# Swap by swap: a minibinder against ribosomal RNA small subunit methyltransferase E

The target is ribosomal RNA small subunit methyltransferase E from Pseudomonadota.

Target sequence: MRISRIYLPIETPDIDNTINIAGDKAHYIRNVLRLKVGFTLHFFTPNGNQYQAKVGHISKHQVELVDISLTEIQPKNSSLKTTLAQGISSSDRMDYSIQKAAELGCSRIIPFISDFCSQKIPVHKFEKKLNHWQAVAISACEQSGRSSVMEITPIIEFSPLVKEIDNGIYLDPTADHFLYNLPKSLQQAHTFFIGPEGGFSPEELDAFEKANYLGVQLGQRVLRTETVAPVIMGAMHALYGDFKPLVE

Starting binder: MSFLKGFTKEELEELKEQAHNAKLYSYHQLHTGDISAASRAGHILMDLEDAIDEVEAEIEAAQ

Predicted structure:
């Protein structure tokens, strides 16, 4: 029997007492996970810890967690500090990119608006869109065994973002550089800029060059935007991360 | 749509229940890994949340 994992936004859970879960999370536990009284579940929190608990009382409006203890199970977090600055793409492609980035251990997604974005999100919908993307990320973290939720930042415009990020890396199929030999300072902590379906405009490419960002290519074939995030994560893990043998 | 310029608290609660159900469906699709269905459910949820926001704002303005 697979033990369900859930994220609880409780910074410091009081493990000496019961936890009462209400609202959407309670309905998720009851109706989606279908947990019953006495079932064991795991949960993780913003502090990065993972806990074991049993389902206690279940009512229409709440689920009680009892017998709470810190687990000895090691979290499956990535050692790389990867930020993906993702140009907002179509809804299903954006969701796919977020899901796979989280599954592969990405630390942070920065959704940005650029010249060729295909999805035009009105400002009044930003919060609802972020809530949706956060739900995608949380679900992927719950399923993959992570104990730290991938951060999704507020939506930002391209130009302010480039001014905020030092030493960004962008994807350019004509670049002479590859992921294989990134400067050492970028191997363990890095920010990759991924364009929307339409890519980067000439003005945006010029901005990257003026900011002294490093252009890299991912081979000779054209990749769909949602393919790029998992490819970057896989390659970075193989070259510099946890797709390599553990060193004892 | 304006709910006949007298949208009742009962009609608001029905919209809220619909949004809740859409959210649970979205959670289910995310849990099963069907990202396309989850994306569609997310759009429906956001539309319902917009409708709820409009109705709540109309009620507040009428006070």
């Amino acid at each position: 029997m697979r033990i369900s994992r859930i994220y609880l936004p409780i910074e410091t859970p009081d493990i000496d007492n019961t936890i009462n879960i209400a609202g959407d999370k309670a309905h998720y536990i009851r109706n989606v996970l279908r947990l019953k009284v006495g079932f064991t579940l795991h949960f993780f929190t913003p502090n990065g810890n993972q806990y074991q608990a049993k389902v206690g009382h279940i009512s229409k409006h709440q689920v009680e967690l009892v017998d709470i203890s810190l687990t000895e199970i090691q979290p499956k977090n990535s050692s790389l500090k990867t930020t993906l600055a993702q140009g907002i793409s179509s809804s299903d492609r954006m969701d796919y990119s977020i899901q796979k980035a989280a599954e592969l251990g990405c630390s942070r997604i920065i959704p940005f608006i650029s010249d060729f974005c295909s999805q035009k999100i009105p400002v009044h919908k930003f919060e609802k869109k972020l809530n949706h993307w956060q739900a995608v990320a949380i679900s992927a973290c719950e399923q993959s065994g992570r104990s730290s939720v991938m951060e999704i930042t507020p939506i930002i415009e391209f130009s302010p973002l480039v001014k905020e990020i030092d030493n960004g890396i962008y994807l350019d199929p004509t670049a002479d550089h590859f992921l294989y030999n990134l400067p050492k300072s970028l191997q363990q902590a890095h920010t990759f800029f991924i364009g929307p379906e339409g890519g980067f405009s000439p003005e945006e490419l010029d901005a990257f060059e003026k900011a002294n960002y490093l252009g890299v290519q991912l081979g000779q074939r054209v990749l769909r935007t949602e393919t790029v995030a998992p490819v970057i994560m896989g390659a970075m893990h193989a070259l510099y991360g946890d797709f390599k043998p553990l060193v004892e | 749509m304006s709910f006949l310029k007298g949208f009742t608290k009962e009609e608001l609660e029905e919209l809220k229940e619909q949004a809740h159900n859409a959210k649970l469906y979205s959670y289910h699709q995310l849990h099963t890994g069907d990202i396309s269905a989850a994306s569609r459910a997310g759009h429906i949820l956001m539309d319902l949340e917009d409708a709820i926001d409009e109705v709540e704002a109309e009620i507040e303005a009428a006070q």

Nothing here is measured; every structure and outcome is a computed prediction.

## Round 1: L24Y+H31Y+M46E+E49D

Binder Leu24 rests on target His27, while binder His31 touches target Val32 and hydrogen-bonds to Gln143. Binder Met46 lies against target Lys128, Lys129 and His132, and binder Glu49 also meets Lys128.

This variant gives a large loss in predicted affinity. It has no reliable modelled placement, so contacts cannot tell us which swap is responsible.

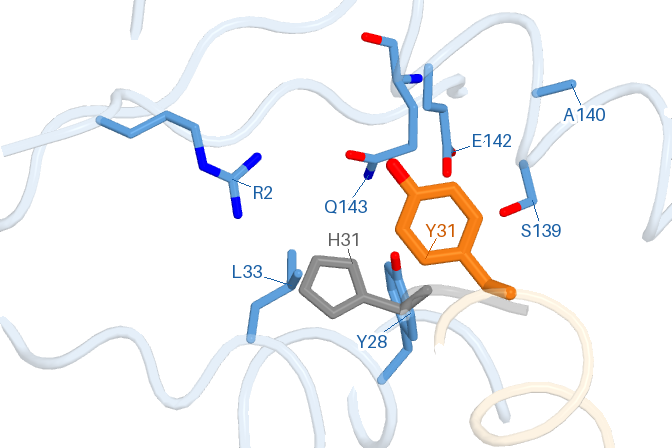
H31Y overlaid on the parent pose near target Tyr28, Leu33 and Gln143, with the old side chain gray, the new one orange and target residues blue. Only one of the repeated predictions is pictured each time, with dashes for its possible hydrogen bonds; the description keeps to bonds found in a majority of the models.

## Round 2: K23E+L30K+S39A+M46V

Binder Lys23 forms a salt bridge with target Asp24, and binder Leu30 covers target Ala135, Val136 and Ser139. Binder Ser39 hydrogen-bonds to target Asp95, and binder Met46 sits by the target lysines.

The binder with these swaps should bind far less avidly than the parent sequence. No convincing complex emerges. Plausible costs include an acid facing target Asp24 and a charge on a largely nonpolar patch.

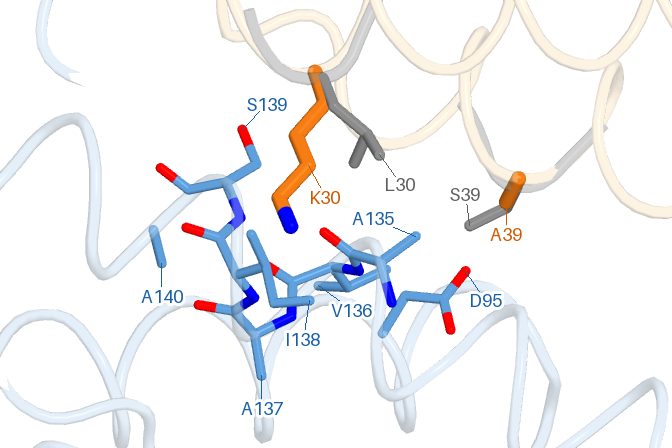
L30K and S39A overlaid on the parent pose near target Asp95, Ala135, Val136 and Ser139.

## Round 3: M46I

Binder Met46, on helix 3 against target Lys128, Lys129 and His132, now changes alone.

Bottom line on M46I: improved predicted binding, so it enters the parent sequence. Ile46 keeps both target lysines and trades His132 for Lys125. Binder Asp50 adds packing against target Lys125 and a hydrogen bond to His124, and binder His31 reaches target Leu33. Isoleucine probably fits well against the hydrocarbon stems of the lysines, and it has less flexibility to lose than methionine.

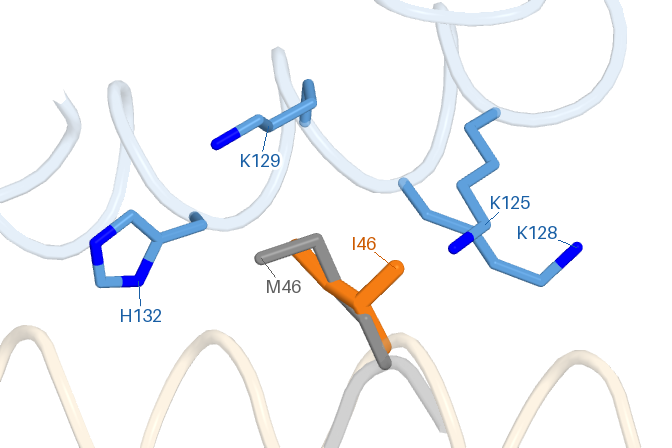
M46I with target Lys125, Lys128, Lys129 and His132.

## Round 4: E17K+H43Y+I46E+A51E

Binder Glu17 and Ala51 have no lasting target contact. Binder His43 grazes target Ser91 and Lys129, while binder Ile46 occupies the lysine cluster.

Should these swaps be adopted, the target is expected to be held far more weakly. The binding mode is unresolved. Both variants with binder Glu46 fare poorly, suggesting that opposite charge cannot replace nonpolar packing here, though neither isolates the swap.

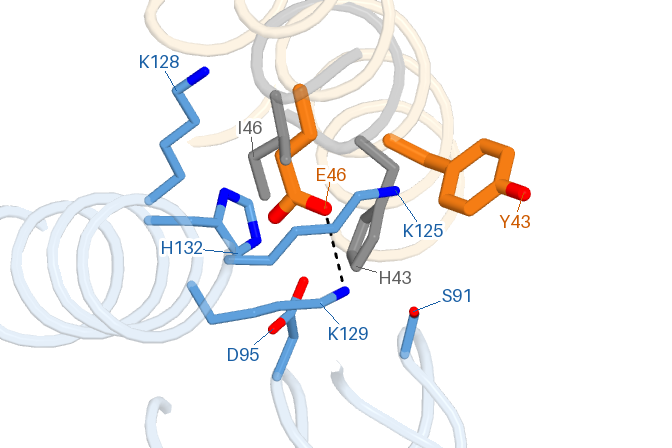
I46E and H43Y with target Ser91, Lys125, Lys128 and Lys129.

## Round 5: L30G

This swap removes the helix 2 side chain that covers target Ala135, Val136 and Ser139.

L30G leads to a loss in predicted affinity. The Gly30 backbone hydrogen-bonds to target Gln99 and binder Tyr27 finds new partners, but binder His31 loses target Val32 and Leu33. The likely costs are an uncovered nonpolar patch and a more flexible helix.

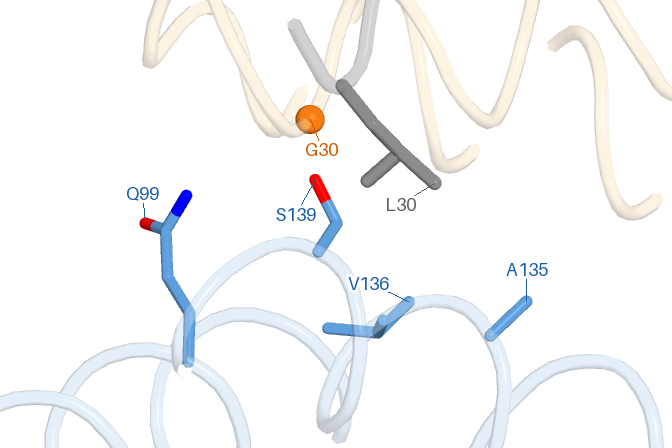
L30G with target Gln99, Ala135, Val136 and Ser139.

## Round 6: L24V

Binder Leu24, on helix 2, leans on target His27.

The binder with L24V should bind about as avidly as the parent sequence, which stays unchanged. Valine still reaches His27, although binder Tyr27 loses touch with target Asp24. A smaller aliphatic side chain apparently suffices.

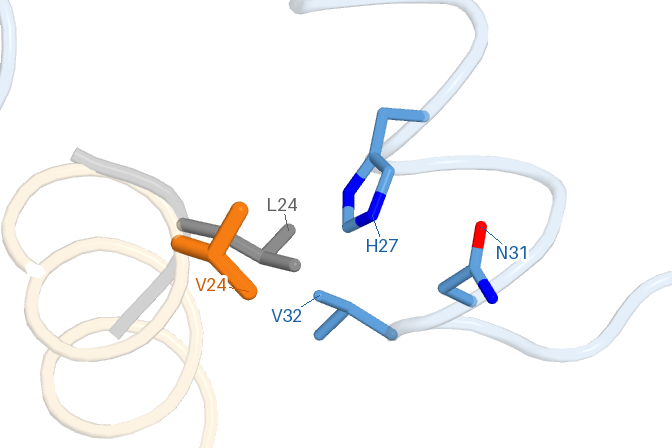
L24V with target His27, Asn31 and Val32.

## Round 7: H31N

Binder His31 currently sits against target Val32 and Leu33.

Bottom line on H31N: predicted binding is essentially unaffected, and histidine stays. That packing disappears, but binder Asn31 and Leu30 make backbone hydrogen bonds to target Gln143, which may compensate.

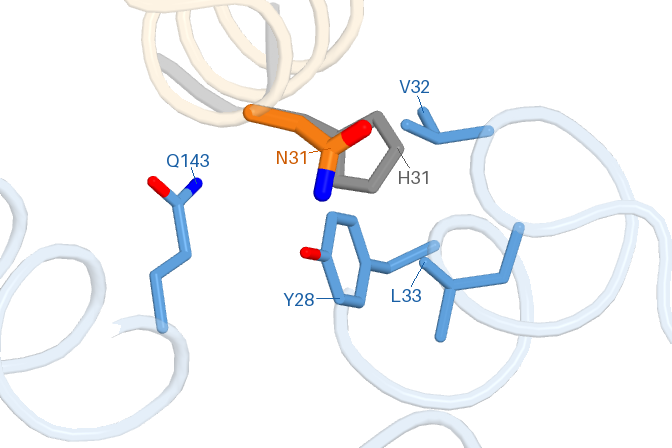
H31N with target Val32, Leu33 and Gln143.

## Round 8: G42S

Binder Gly42, on helix 3, only brushes target His132.

With G42S, the target should be held about equally tightly, and the swap is not kept. Serine settles against His132 while binder Ser39 loses its packing against target Asp95, apparently an even trade.

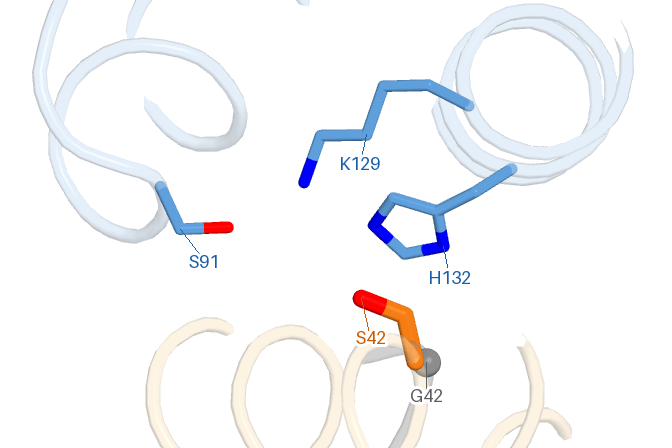
G42S with target Ser91, Lys129 and His132.

## Round 9: H20L+H43E

Binder His20 rests on target His27, and binder His43 makes only glancing contact with target Ser91 and Lys129.

The pair yields a large gain in predicted affinity, and both join the parent sequence. Leu20 keeps the His27 contact, while Glu43 nestles against Ser91 and hydrogen-bonds to it, though some packing elsewhere lapses. An acid plausibly suits the nearby target lysines, and leucine may cover the His27 ring well. Neither swap can take the credit alone.

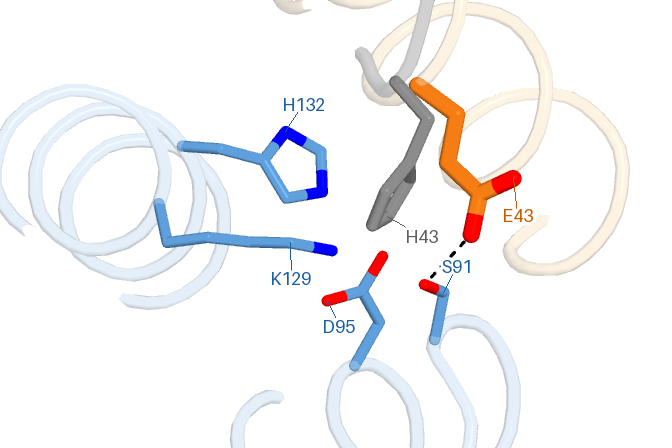
H43E with target Ser91, Asp95, Lys129 and His132.

## Round 10: I35N+D53W

Binder Ile35 tucks against target Asp95, Tyr96 and Gln99. Farther along helix 3, binder Asp53 forms a salt bridge with target Lys128.

This binder should bind much less avidly than the parent sequence. Asn35 hydrogen-bonds to Gln99 but gives up the packing, and Trp53 finds no stable partner. Target Lys125 also loses its packing with binder Ile46 and its salt bridge with binder Asp50. Both ends of the helix's contact surface seem to suffer.

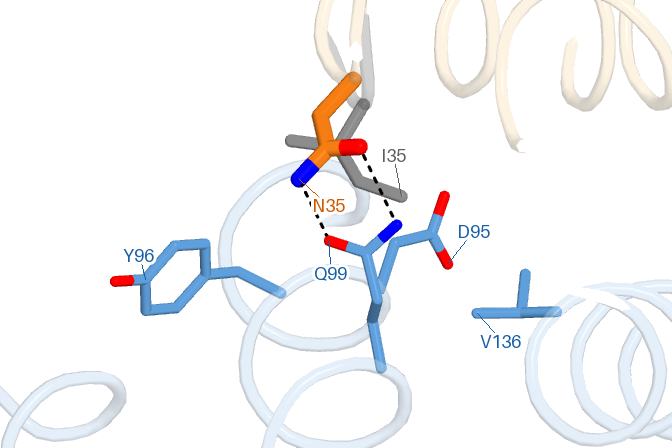
I35N with target Asp95, Tyr96 and Gln99.

## Round 11: H31M

In the current parent sequence, His31 touches target Val32.

Bottom line on H31M: computed binding is about the same, so it is not carried forward. Methionine preserves the contact, and binder Leu24 also reaches Val32. Together with H31N, this suggests that the histidine ring is dispensable.

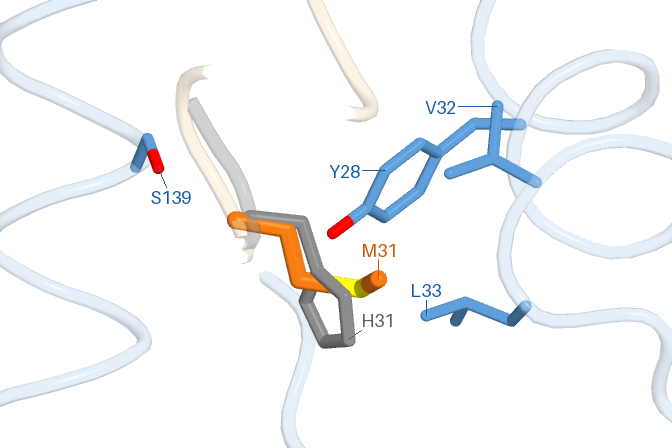
H31M with target Tyr28, Val32 and Leu33.

## Round 12: L24S+L30V+I35H+D50N

Binder Leu24, Leu30 and Ile35 cover the target patches around His27, Val136 and Tyr96, respectively. Binder Asp50 hydrogen-bonds to target His124 and pairs with Lys125 and Lys128.

Should this set be adopted, the predicted hold on the target is far weaker. The binder cannot be placed with confidence. Altering the nonpolar anchors while neutralizing an acid probably removes too much at once.

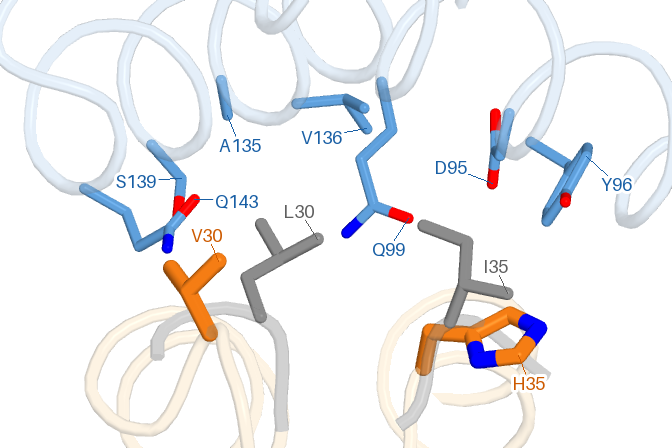
L30V and I35H overlaid on the parent pose near target Tyr96, Gln99, Val136 and Ser139.

## Round 13: I35H+E43Q

Binder Ile35 contacts target Asp95, Tyr96 and Gln99, and binder Glu43 hydrogen-bonds to target Ser91.

The result is a large loss in predicted affinity. His35 lies against target Asp92 and Tyr96, and Gln43 bonds to target Lys129 instead of Ser91. A flat, polar ring may fit poorly where isoleucine sat, and the missing charge at binder position 43 could also matter.

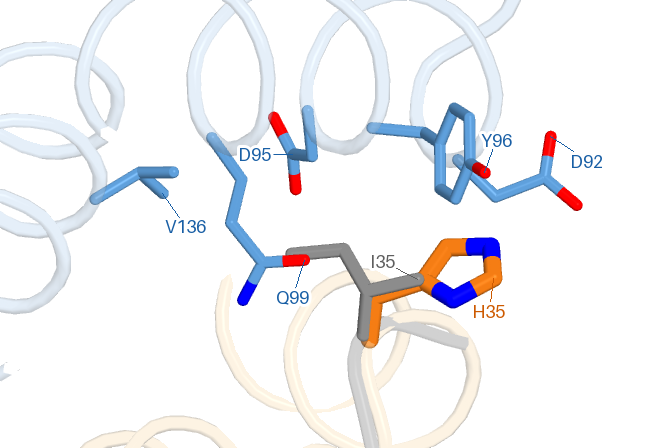
I35H with target Asp92, Asp95, Tyr96 and Gln99.

## Round 14: I35R+I46D

These binder isoleucines sit against the target's Tyr96 patch and its lysine cluster, respectively.

The binder carrying both swaps should bind far less avidly than the parent sequence. Arg35 touches target Tyr96 and hydrogen-bonds to the Asp92 backbone, while Asp46 retains only target Lys128. The binder shifts, gaining a salt bridge from its Glu17 to target Arg30 but breaking the one from its Lys23 to target Asp24. Matching nearby charges looks like a poor substitute for packing.

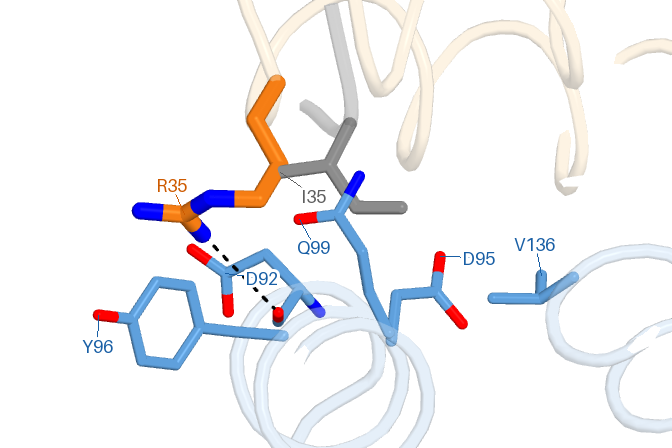
I35R with target Asp92, Asp95 and Tyr96.

## Round 15: L24F+Y27I+A38K+D50N

Binder Leu24 and Tyr27 lean on target His27 and Tyr28, respectively. Binder Ala38 skims target His132, and binder Asp50 engages target His124, Lys125 and Lys128.

Bottom line on this set: much poorer predicted binding. Without a dependable pose the cause stays open, though asparagine cannot reproduce the salt bridges of Asp50.

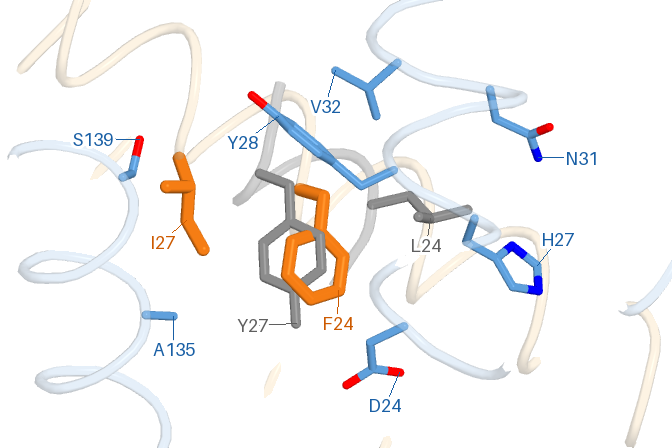
L24F and Y27I overlaid on the parent pose near target His27, Tyr28 and Val32.

## Round 16: L20V+K23N+I35A+S39N

Binder Leu20 touches target His27, and binder Lys23 pairs with target Asp24. Binder Ile35 covers the target's Tyr96 patch, and binder Ser39 hydrogen-bonds to target Asp95.

With these swaps, the target should be held much more weakly. Val20 hardly reaches the target, Asn23 offers Asp24 only a hydrogen bond, and Ala35 has no steady contact. Asn39 bonds to target Ser91 and Asp95, and binder His31 to target Tyr28 and Ser139. The added hydrogen bonds apparently cannot repay the lost packing and salt bridge.

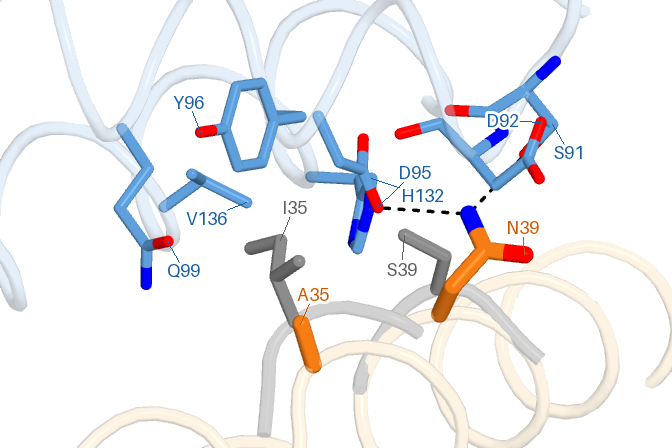
S39N and I35A with target Ser91, Asp95, Tyr96 and Gln99.

## Round 17: E43Q+D53A

Binder Glu43 bonds to target Ser91, and binder Asp53 pairs with target Lys128.

Neutralizing both brings a large loss in predicted affinity, with no trustworthy docking arrangement. Helix 3 probably needs its negative charge opposite the target lysines, although each acid's share is unknown.

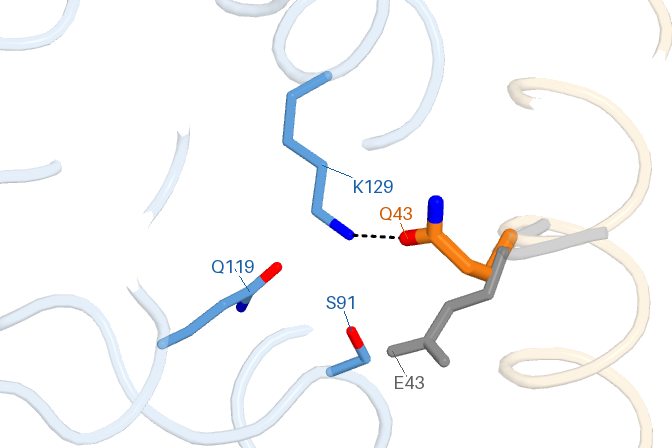
E43Q with target Ser91, Gln119 and Lys129.

## Round 18: H28E+H31R+L45N+I52V

Binder His28 and His31 both touch target Val32, while binder Leu45 and Ile52 make no persistent target contact.

This binder should bind more avidly than the parent sequence, and all four swaps are kept. Glu28 retains Val32 and adds a salt bridge to target Arg34. Arg31 lies along target Tyr28 and Leu33, and binder Leu24 picks up Val32. The helix 2 swaps are the likelier contributors, since Asn45 and Val52 remain out of contact, but none is tested alone.

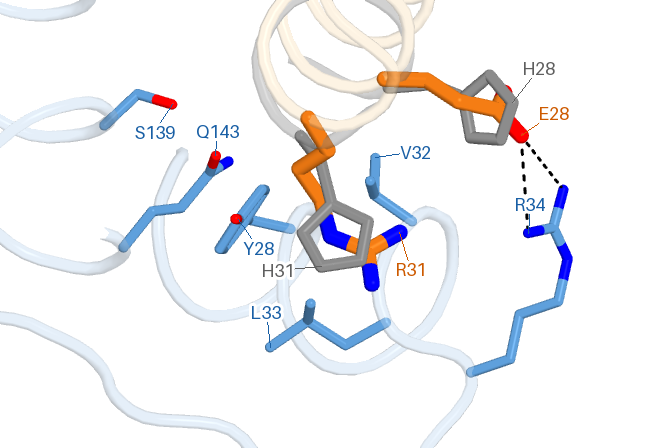
H31R and H28E with target Tyr28, Val32, Leu33 and Arg34.

## The resulting design: H20L+H28E+H31R+H43E+L45N+M46I+I52V

The best design overall combines the swaps from rounds 3, 9 and 18. It is predicted to bind far better than the starting binder, and its interface is modelled with confidence.

Final sequence: MSFLKGFTKEELEELKEQALNAKLYSYEQLRTGDISAASRAGEINIDLEDAVDEVEAEIEAAQ

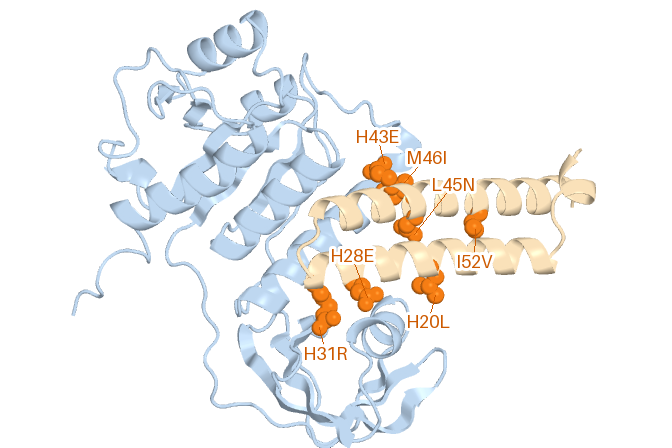
The final complex, with the target pale blue, the binder pale orange and side chains that differ from the start as orange spheres.

## What this target wants from a binder

The predictions favor aliphatic anchors: binder Leu30 on target Val136 and Ser139, binder Ile35 on target Asp95, Tyr96 and Gln99, and binder Ile46 among target Lys125, Lys128 and Lys129. Single swaps support the choices at positions 30 and 46. Every variant that replaces Ile35 is predicted to be far worse, though each carries other swaps too.

Around Ile46, acids are favored. In the final model, binder Glu43, Asp47, Asp50 and Asp53 all form salt bridges with the target's lysine cluster. Binder Ser39 and Glu43 add hydrogen bonds to target Asp95 and Ser91, respectively.

On helix 2, the favored design puts binder Leu20 and Leu24 against target His27, and binder Tyr27 against target Tyr28. Binder Lys23 and Glu28 complement target Asp24 and Arg34, respectively. There is some freedom here: binder position 24 tolerates valine, and position 31 accepts histidine, asparagine or methionine, with arginine in the best design.

The predictions argue against stripping the side chain from binder position 30 and, less directly, against a polar or tiny residue at 35, an acid at 46, or neutralizing the acids at 43, 50 and 53. Even where this target is highly charged, they favor keeping the nonpolar anchors and placing complementary charges beside them.